# A nanobody against an integrase zinc-binding domain-containing protein

The target is an integrase zinc-binding domain-containing protein from Elysia crispata, possibly a single domain of it.

Target sequence: MPVSAADIAAETKKDPTLAGVLQFTQNGWPSYVDEENLKPYFQRKEELTVESGVLQWGLRVIIPQKFRQRMLQELYENHQGMNKTKAIARSYVYWPNLDRDIETYGKRM

Starting nanobody: QVQLQESGGGLVQAGGSLRLSCAASGSLSDFPLLGWYRQAPGKEREFVATIFKLGITKYADSVKGRFTISRDNAKNTVYLQMNSLKPEDTAVYYCAVARNPRSLRAEDMDYWGQGTQVTVSS

Folding the sequences together gives this model.
């Protein structure tokens, strides 16, 4: 089953990293962050928005950790090459090390 | 290449409803952003509603609660249900798609339909 916006919203509130990103995006970010998992989002903080509980970087949807494997499966369903899969993913989703995860998933197929 | 054709426009009294359709003559799967824009005489083309590949929707403030965007992947068609129409909604309505959208601004859309006129009378 495809991952839906409602699924993403519900999981974003529970994701150990994204719950914090959500709070900071809505309420303001500190002047720096020490936590490594927060640093990619802190670097992009001026371009983060929240729509109905879903985090976005620009127009790309930020996917909670729980759904990343399902997203990778869906991205590869058309049996496209690795480079086209990266281009497609970059057009509408984001998470740290997305490209690497696409490469790793493609090698295990 | 995708070609877009709007339909469903017309004349309607204030408070009425219309449903616009946008049929595509190519696959919409490469376009994560599908949207509706409108242009009133003498004004710039403005964002109305969008539906993203994962089903996230966004609306201009002026239409929230009155308009609903949807898609039918089997028919390769995007819809805009317009309820509680006001004279201020009078415009040519365009559907548009974007492959790598940087914003919802009209200049960042890749392909446009030819438009359908919506006229809302008092």
């Amino acid at each position: 089953m495809p991952v839906s916006a409602a699924d993403i919203a519900a999981e974003t509130k529970k994701d150990p990293t994204l719950a914090g990103v959500l709070q900071f995006t809505q309420n303001g970010w500190p002047s720096y962050v020490d936590e490594e998992n927060l640093k990619p989002y802190f670097q992009r903080k001026e371009e983060l928005t929240v729509e109905s509980g879903v985090l976005q970087w620009g127009l790309r949807v930020i996917i909670p950790q729980k759904f990343r494997q399902r997203m990778l499966q869906e991205l590869y369903e058309n049996h496209q090459g690795m480079n086209k899969t990266k281009a497609i993913a970059r057009s509408y989703v984001y998470w740290p090390n997305l490209d690497r995860d696409i490469e790793t998933y493609g090698k295990r197929m | 290449q995708v070609q877009l054709q709007e339909s469903g426009g017309g004349l309607v009294q204030a408070g009425g409803s219309l449903r616009l359709s946008c049929a595509a003559s190519g696959s919409l799967s490469d376009f994560p952003l599908l949207g509706w824009y409108r242009q009133a005489p003498g004004k710039e083309r403005e964002f109305v509603a969008t539906i993203f590949k994962l089903g996230i929707t966004k609306y201009a403030d002026s239409v929230k609660g009155r308009f609903t965007i949807s898609r039918d992947n089997a028919k390769n068609t995007v819809y805009l249900q317009m309820n509680s129409l006001k004279p201020e909604d009078t415009a040519v309505y365009y559907c548009a798609v974007a492959r790598n959208p940087r914003s919802l601004r009209a200049e960042d859309m890749d392909y446009w339909g030819q438009g359908t006129q919506v006229t809302v009378s008092s």

Numbering runs sequentially along each chain, not by an antibody scheme. Every structure and effect described here is a computed assessment of the interface, not a measurement.

The binder starts with all three CDRs engaged. In CDR2, L54 rests against target V61, M71 and Y92, I56 lies beside it, and K58 hydrogen-bonds to target Q56. Binder F52, P101 and L104 gather around target L59, while binder P32 and K53 meet target Y92. Each variant is built from, and compared with, the best design so far, the incumbent.

## P101W

Binder P101, in CDR3, touches target L59. Tryptophan here is predicted to be very damaging. No reliable binding arrangement emerges, perhaps because the large indole cannot fit.

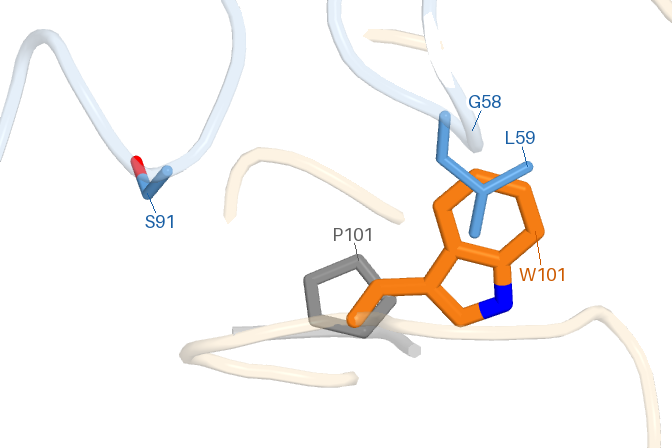
P101W laid onto the earlier design's pose near target L59 and S91, with the old side chain gray, the new one orange and target residues blue. The close-ups each come from a single predicted structure, whose polar contacts are dashed; some don't hold up in repeat predictions, and the text doesn't count them.

## P32L/I56L/P101I

Binder P32 contacts target S91 and Y92, binder I56 contacts target A5, V54 and V61, and binder P101 contacts target L59. Predicted affinity rises, and this variant becomes the incumbent. L32 now meets target I88 and Y92, L56 shifts to target E51, V54 and Q56, and I101 spans target L59, S91 and Y92. Longer aliphatic side chains may cover this surface better than prolines, but no single change can be credited.

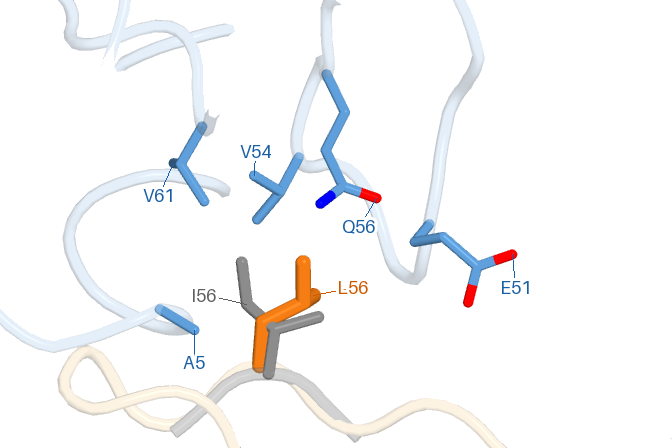
I56L with target A5, E51, V54, Q56 and V61.

## L32I/L54F

Binder L32 lies against target I88 and Y92. Binder L54 touches target V61, M71 and Y92, and makes a backbone hydrogen bond with target A5. The predicted effect is strongly negative. I32 loses target I88, while F54 keeps the bond and also reaches target I8, I63 and V93. Either change could be responsible.

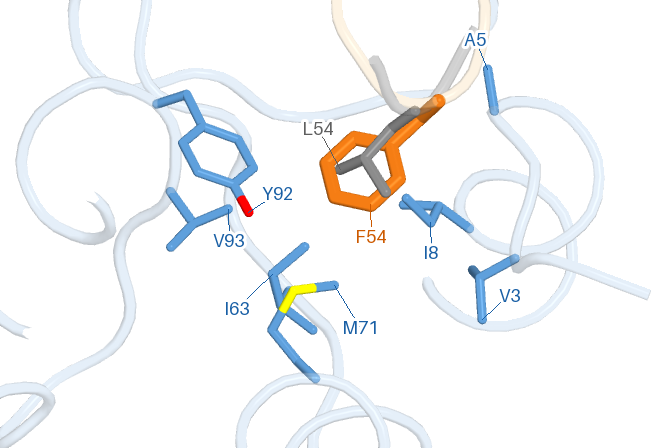
L54F with target A5, I8, I63, M71, Y92 and V93.

## L54F

Here only binder L54 changes, at its site among target V61, M71 and Y92. Predicted affinity falls sharply. The ring contacts more of this hydrophobic pocket, but binder I101 loses target S91. Fitting the ring may disturb the rest of the interface.

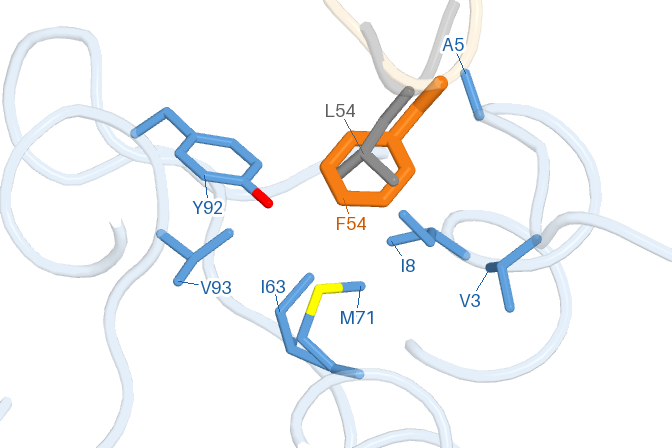
L54F near target I8, I63, M71 and Y92.

## N100Q/I101T/L104A

In the binder's CDR3, N100 grazes target A87, I88 and S91, I101 covers target L59, S91 and Y92, and L104 touches target L59. The combination is predicted to be very harmful. Q100 meets target S91, but T101 only brushes target L59 and A104 has no lasting contact. Lost hydrophobic cover over that target leucine is a likely cause.

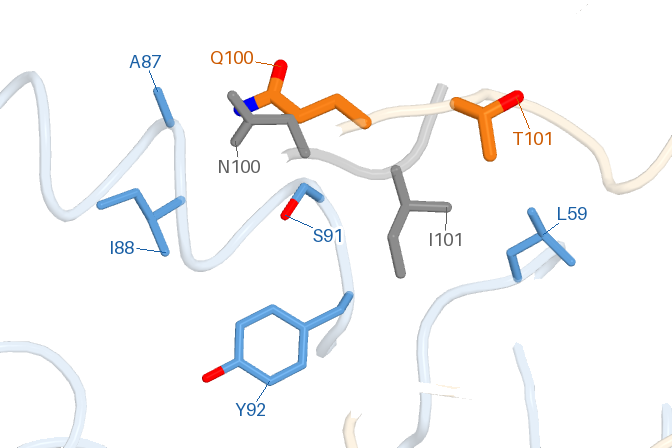
I101T and N100Q with target L59, A87, I88, S91 and Y92.

## D30N/L32Y/I101L

Binder D30 just reaches target N78, binder L32 meets target I88 and Y92, and binder I101 meets target L59, S91 and Y92. These changes are predicted to be highly damaging. N30 drifts out of contact, Y32 keeps the same partners, and L101 loses target Y92. Isoleucine's branching may suit position 101 better, though that change is not isolated.

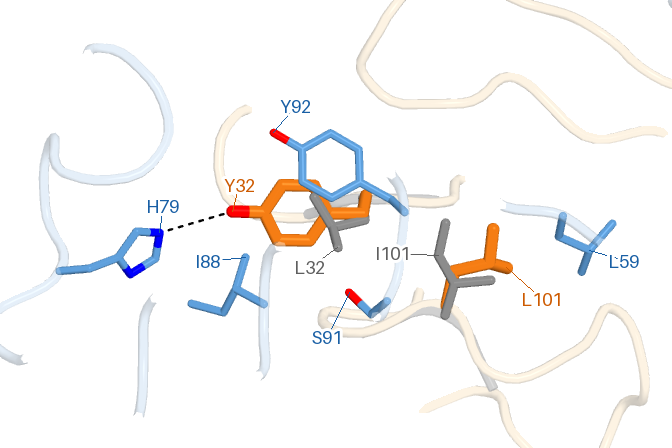
I101L and L32Y with target L59, I88, S91 and Y92.

## L104R

Binder L104 leans on target L59. With arginine there, predicted affinity falls steeply. R104 scarcely reaches that leucine, binder F52 and K58 also lose it, and K58 gives up its hydrogen bond to target Q56. A long, charged side chain appears to unsettle this nonpolar cluster.

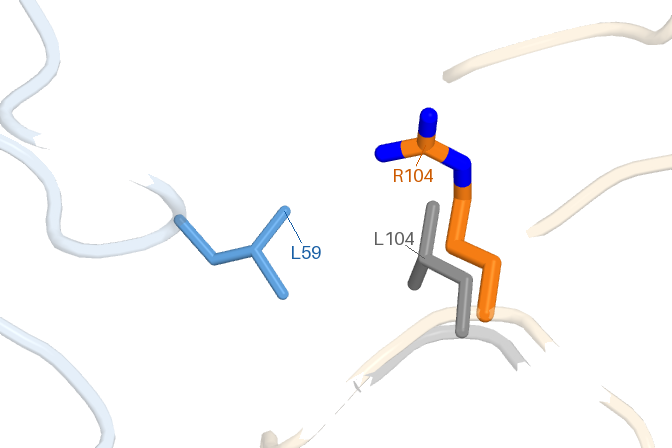
L104R beside target L59.

## L54T/L56F/N100G

Binder L54 occupies the pocket at target V61, M71 and Y92, binder L56 lies along target E51, V54 and Q56, and binder N100 skims target A87, I88 and S91. The predicted effect is severely negative. The complex cannot be modelled reliably, so contacts offer no explanation, though threonine may underfill the pocket.

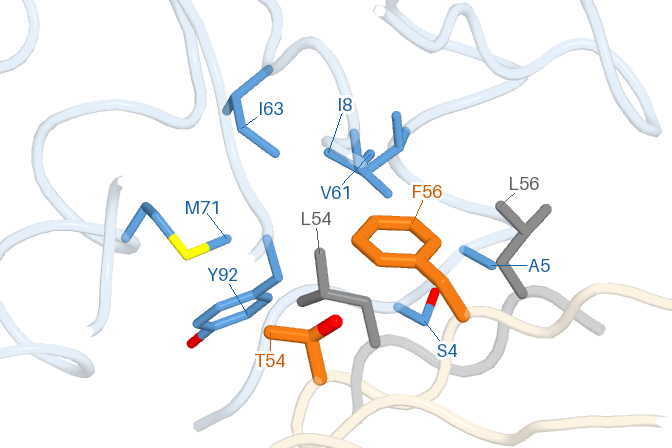
L54T and L56F with target A5, I8, V61, M71 and Y92.

## N100L

Binder N100 makes only glancing contact with the target helix bearing A87, I88 and S91. Leucine is predicted to be advantageous, and joins the incumbent. L100 settles against target I88 and S91. It probably buries the target's isoleucine without the cost of stripping water from an amide.

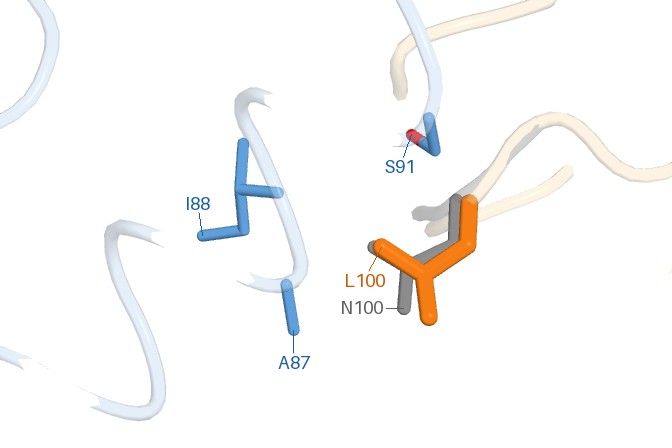
N100L with target A87, I88 and S91.

## L54F/A106D

Binder L54 sits against target V61, M71 and Y92, whereas A106, in CDR3, has no regular target partner. The pair is predicted to be very harmful. F54 extends across the pocket and D106 stays clear of the target. Binder L56 trades target E51 and Q56 for A5, and binder K58 loses a salt bridge with target E51, again suggesting a cost outside the pocket.

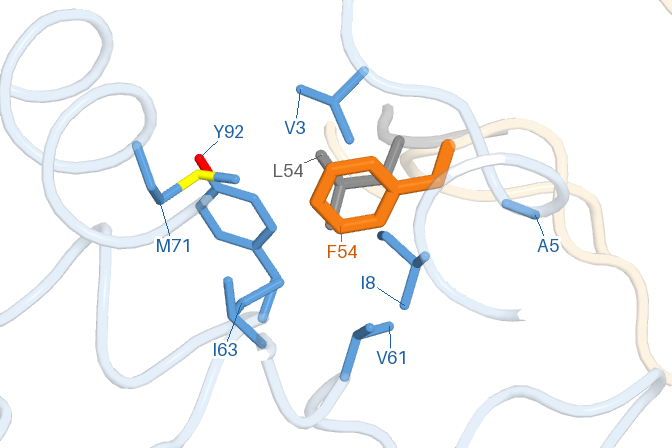
L54F among target A5, I8, V61, I63, M71 and Y92.

## F31Y/L54F

Binder F31, in CDR1, makes no sustained target contact, and binder L54 touches target V61, M71 and Y92. Predicted affinity falls. Y31 remains off the interface, F54 makes its broader contacts, and binder L56 loses target E51. These shifts do not clearly explain the result.

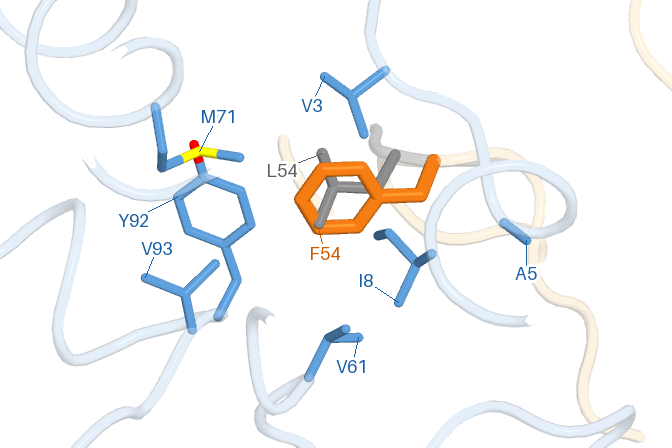
L54F with target I8, V61, M71, Y92 and V93.

## T57D/S103D

Binder T57 lightly touches target E51, and binder S103 lightly touches target L59. The predicted effect is negative. Both aspartates remain peripheral, and binder L56 loses target V54. Negative charge may be unwelcome beside a glutamate or a leucine, but the contacts are too faint to establish this.

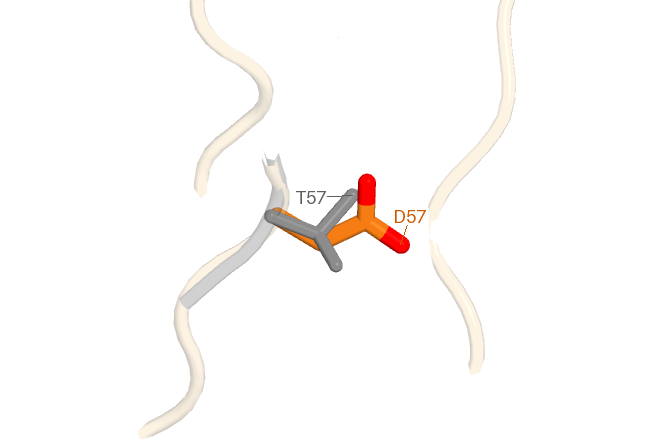
T57D, with no target residue close enough to be drawn.

## L54F

The incumbent now carries L100, and its L54 still contacts target V61, M71 and Y92. Phenylalanine alone is predicted to be strongly damaging. F54 adds target I8, I63 and V93, and binder L56 gains target A5. The contacts do not account for the decline.

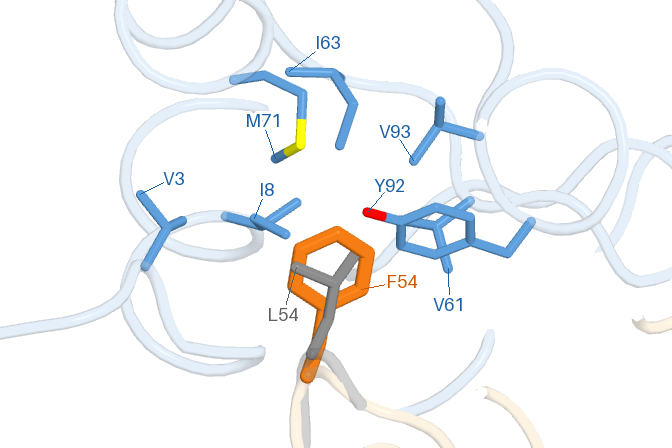
L54F with target I8, V61, I63, M71, Y92 and V93.

## F52Q/L54F

Binder F52 rests on target L59, and binder L54 on target V61, M71 and Y92. Together the changes are predicted to be helpful, and both enter the incumbent. F54 fills the pocket, while Q52 merely brushes target V61. Binder K53 gains target Y92, binder L56 exchanges target E51 for A5, and binder K58 loses its hydrogen bond to target Q56.

Only F52Q separates this variant from the previous one, so it makes the difference when F54 is present. Removing one ring may give CDR2 room to seat the other. F52Q is not tested alone.

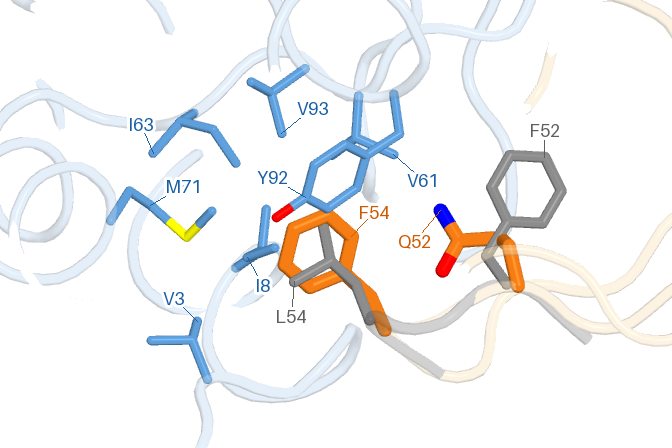
L54F and F52Q with target I8, V61, I63, M71, Y92 and V93.

## L32I/F54Y

Binder L32 now touches target Y92, and binder F54 contacts target A5, I8, V61, I63, M71, Y92 and V93. Predicted affinity falls substantially. I32 adds target I88, but Y54 loses target V61, I63 and V93. The nonpolar pocket plausibly resists a hydroxyl, although L32I may contribute.

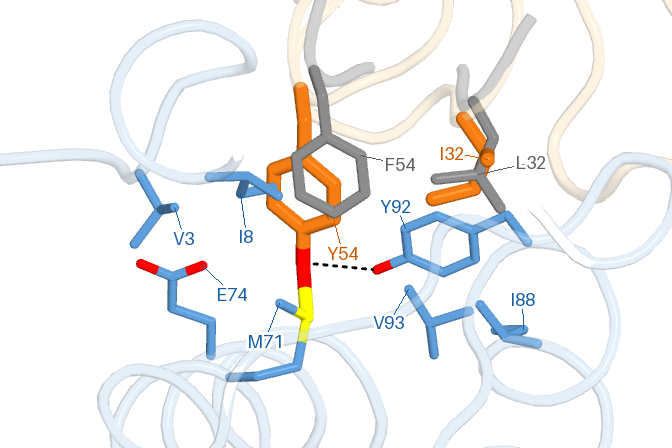
F54Y and L32I with target I8, M71, I88, Y92 and V93.

## F54G/T57S/L104F

Binder F54 fills the pocket, binder T57 grazes target E51, and binder L104 meets target L59. The set is predicted to be extremely harmful. No dependable complex is modelled. Glycine would leave the pocket empty, a likely cause that cannot be separated from the other changes.

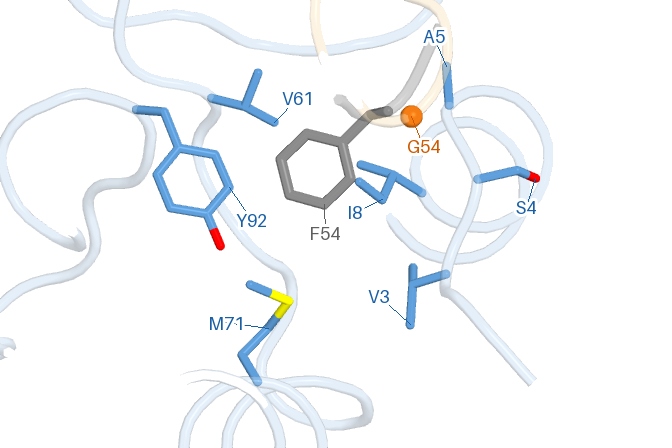
F54G laid onto the earlier design's pose near target A5, I8, V61, M71 and Y92.

## What the target wants

The best design carries P32L/F52Q/L54F/I56L/N100L/P101I. Its predicted affinity is far above that of the starting nanobody, and its interface is modelled with confidence.

Final nanobody: QVQLQESGGGLVQAGGSLRLSCAASGSLSDFLLLGWYRQAPGKEREFVATIQKFGLTKYADSVKGRFTISRDNAKNTVYLQMNSLKPEDTAVYYCAVARLIRSLRAEDMDYWGQGTQVTVSS

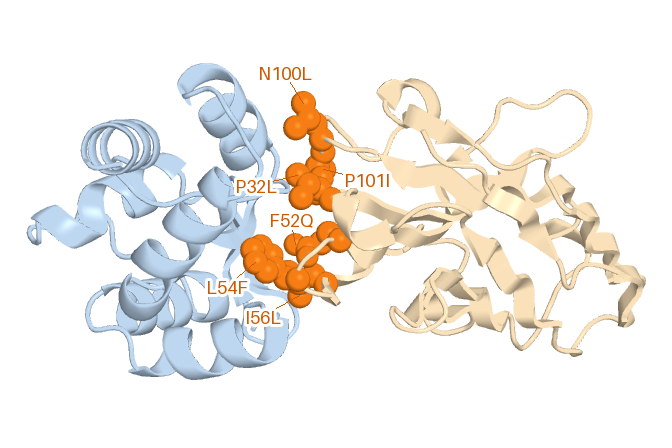
The whole final complex, with the target pale blue, the binder pale orange and side chains that differ from the start as orange spheres.

The predictions favor a nonpolar side chain at binder position 54, in the pocket lined by target I8, V61, I63, M71, Y92 and V93, with a backbone hydrogen bond to target A5. Phenylalanine is favored when paired with Q52, whereas leucine does better while F52 remains.

In CDR3, they favor L100 against target I88 and S91, I101 across target L59, S91 and Y92, and L104 on target L59. Binder I101 also makes a backbone hydrogen bond to target S91. Around these, binder L32 and K53 meet target Y92, binder L56 covers target A5 and V54, and binder K58 forms a salt bridge with target E51.

The clearest changes to avoid are tryptophan at binder position 101, arginine at 104, and F54 alongside F52. Small or hydroxyl-bearing residues at 54, smaller ones at 101 and 104, and aspartates at the rim are also disfavored, though only on evidence from combined changes.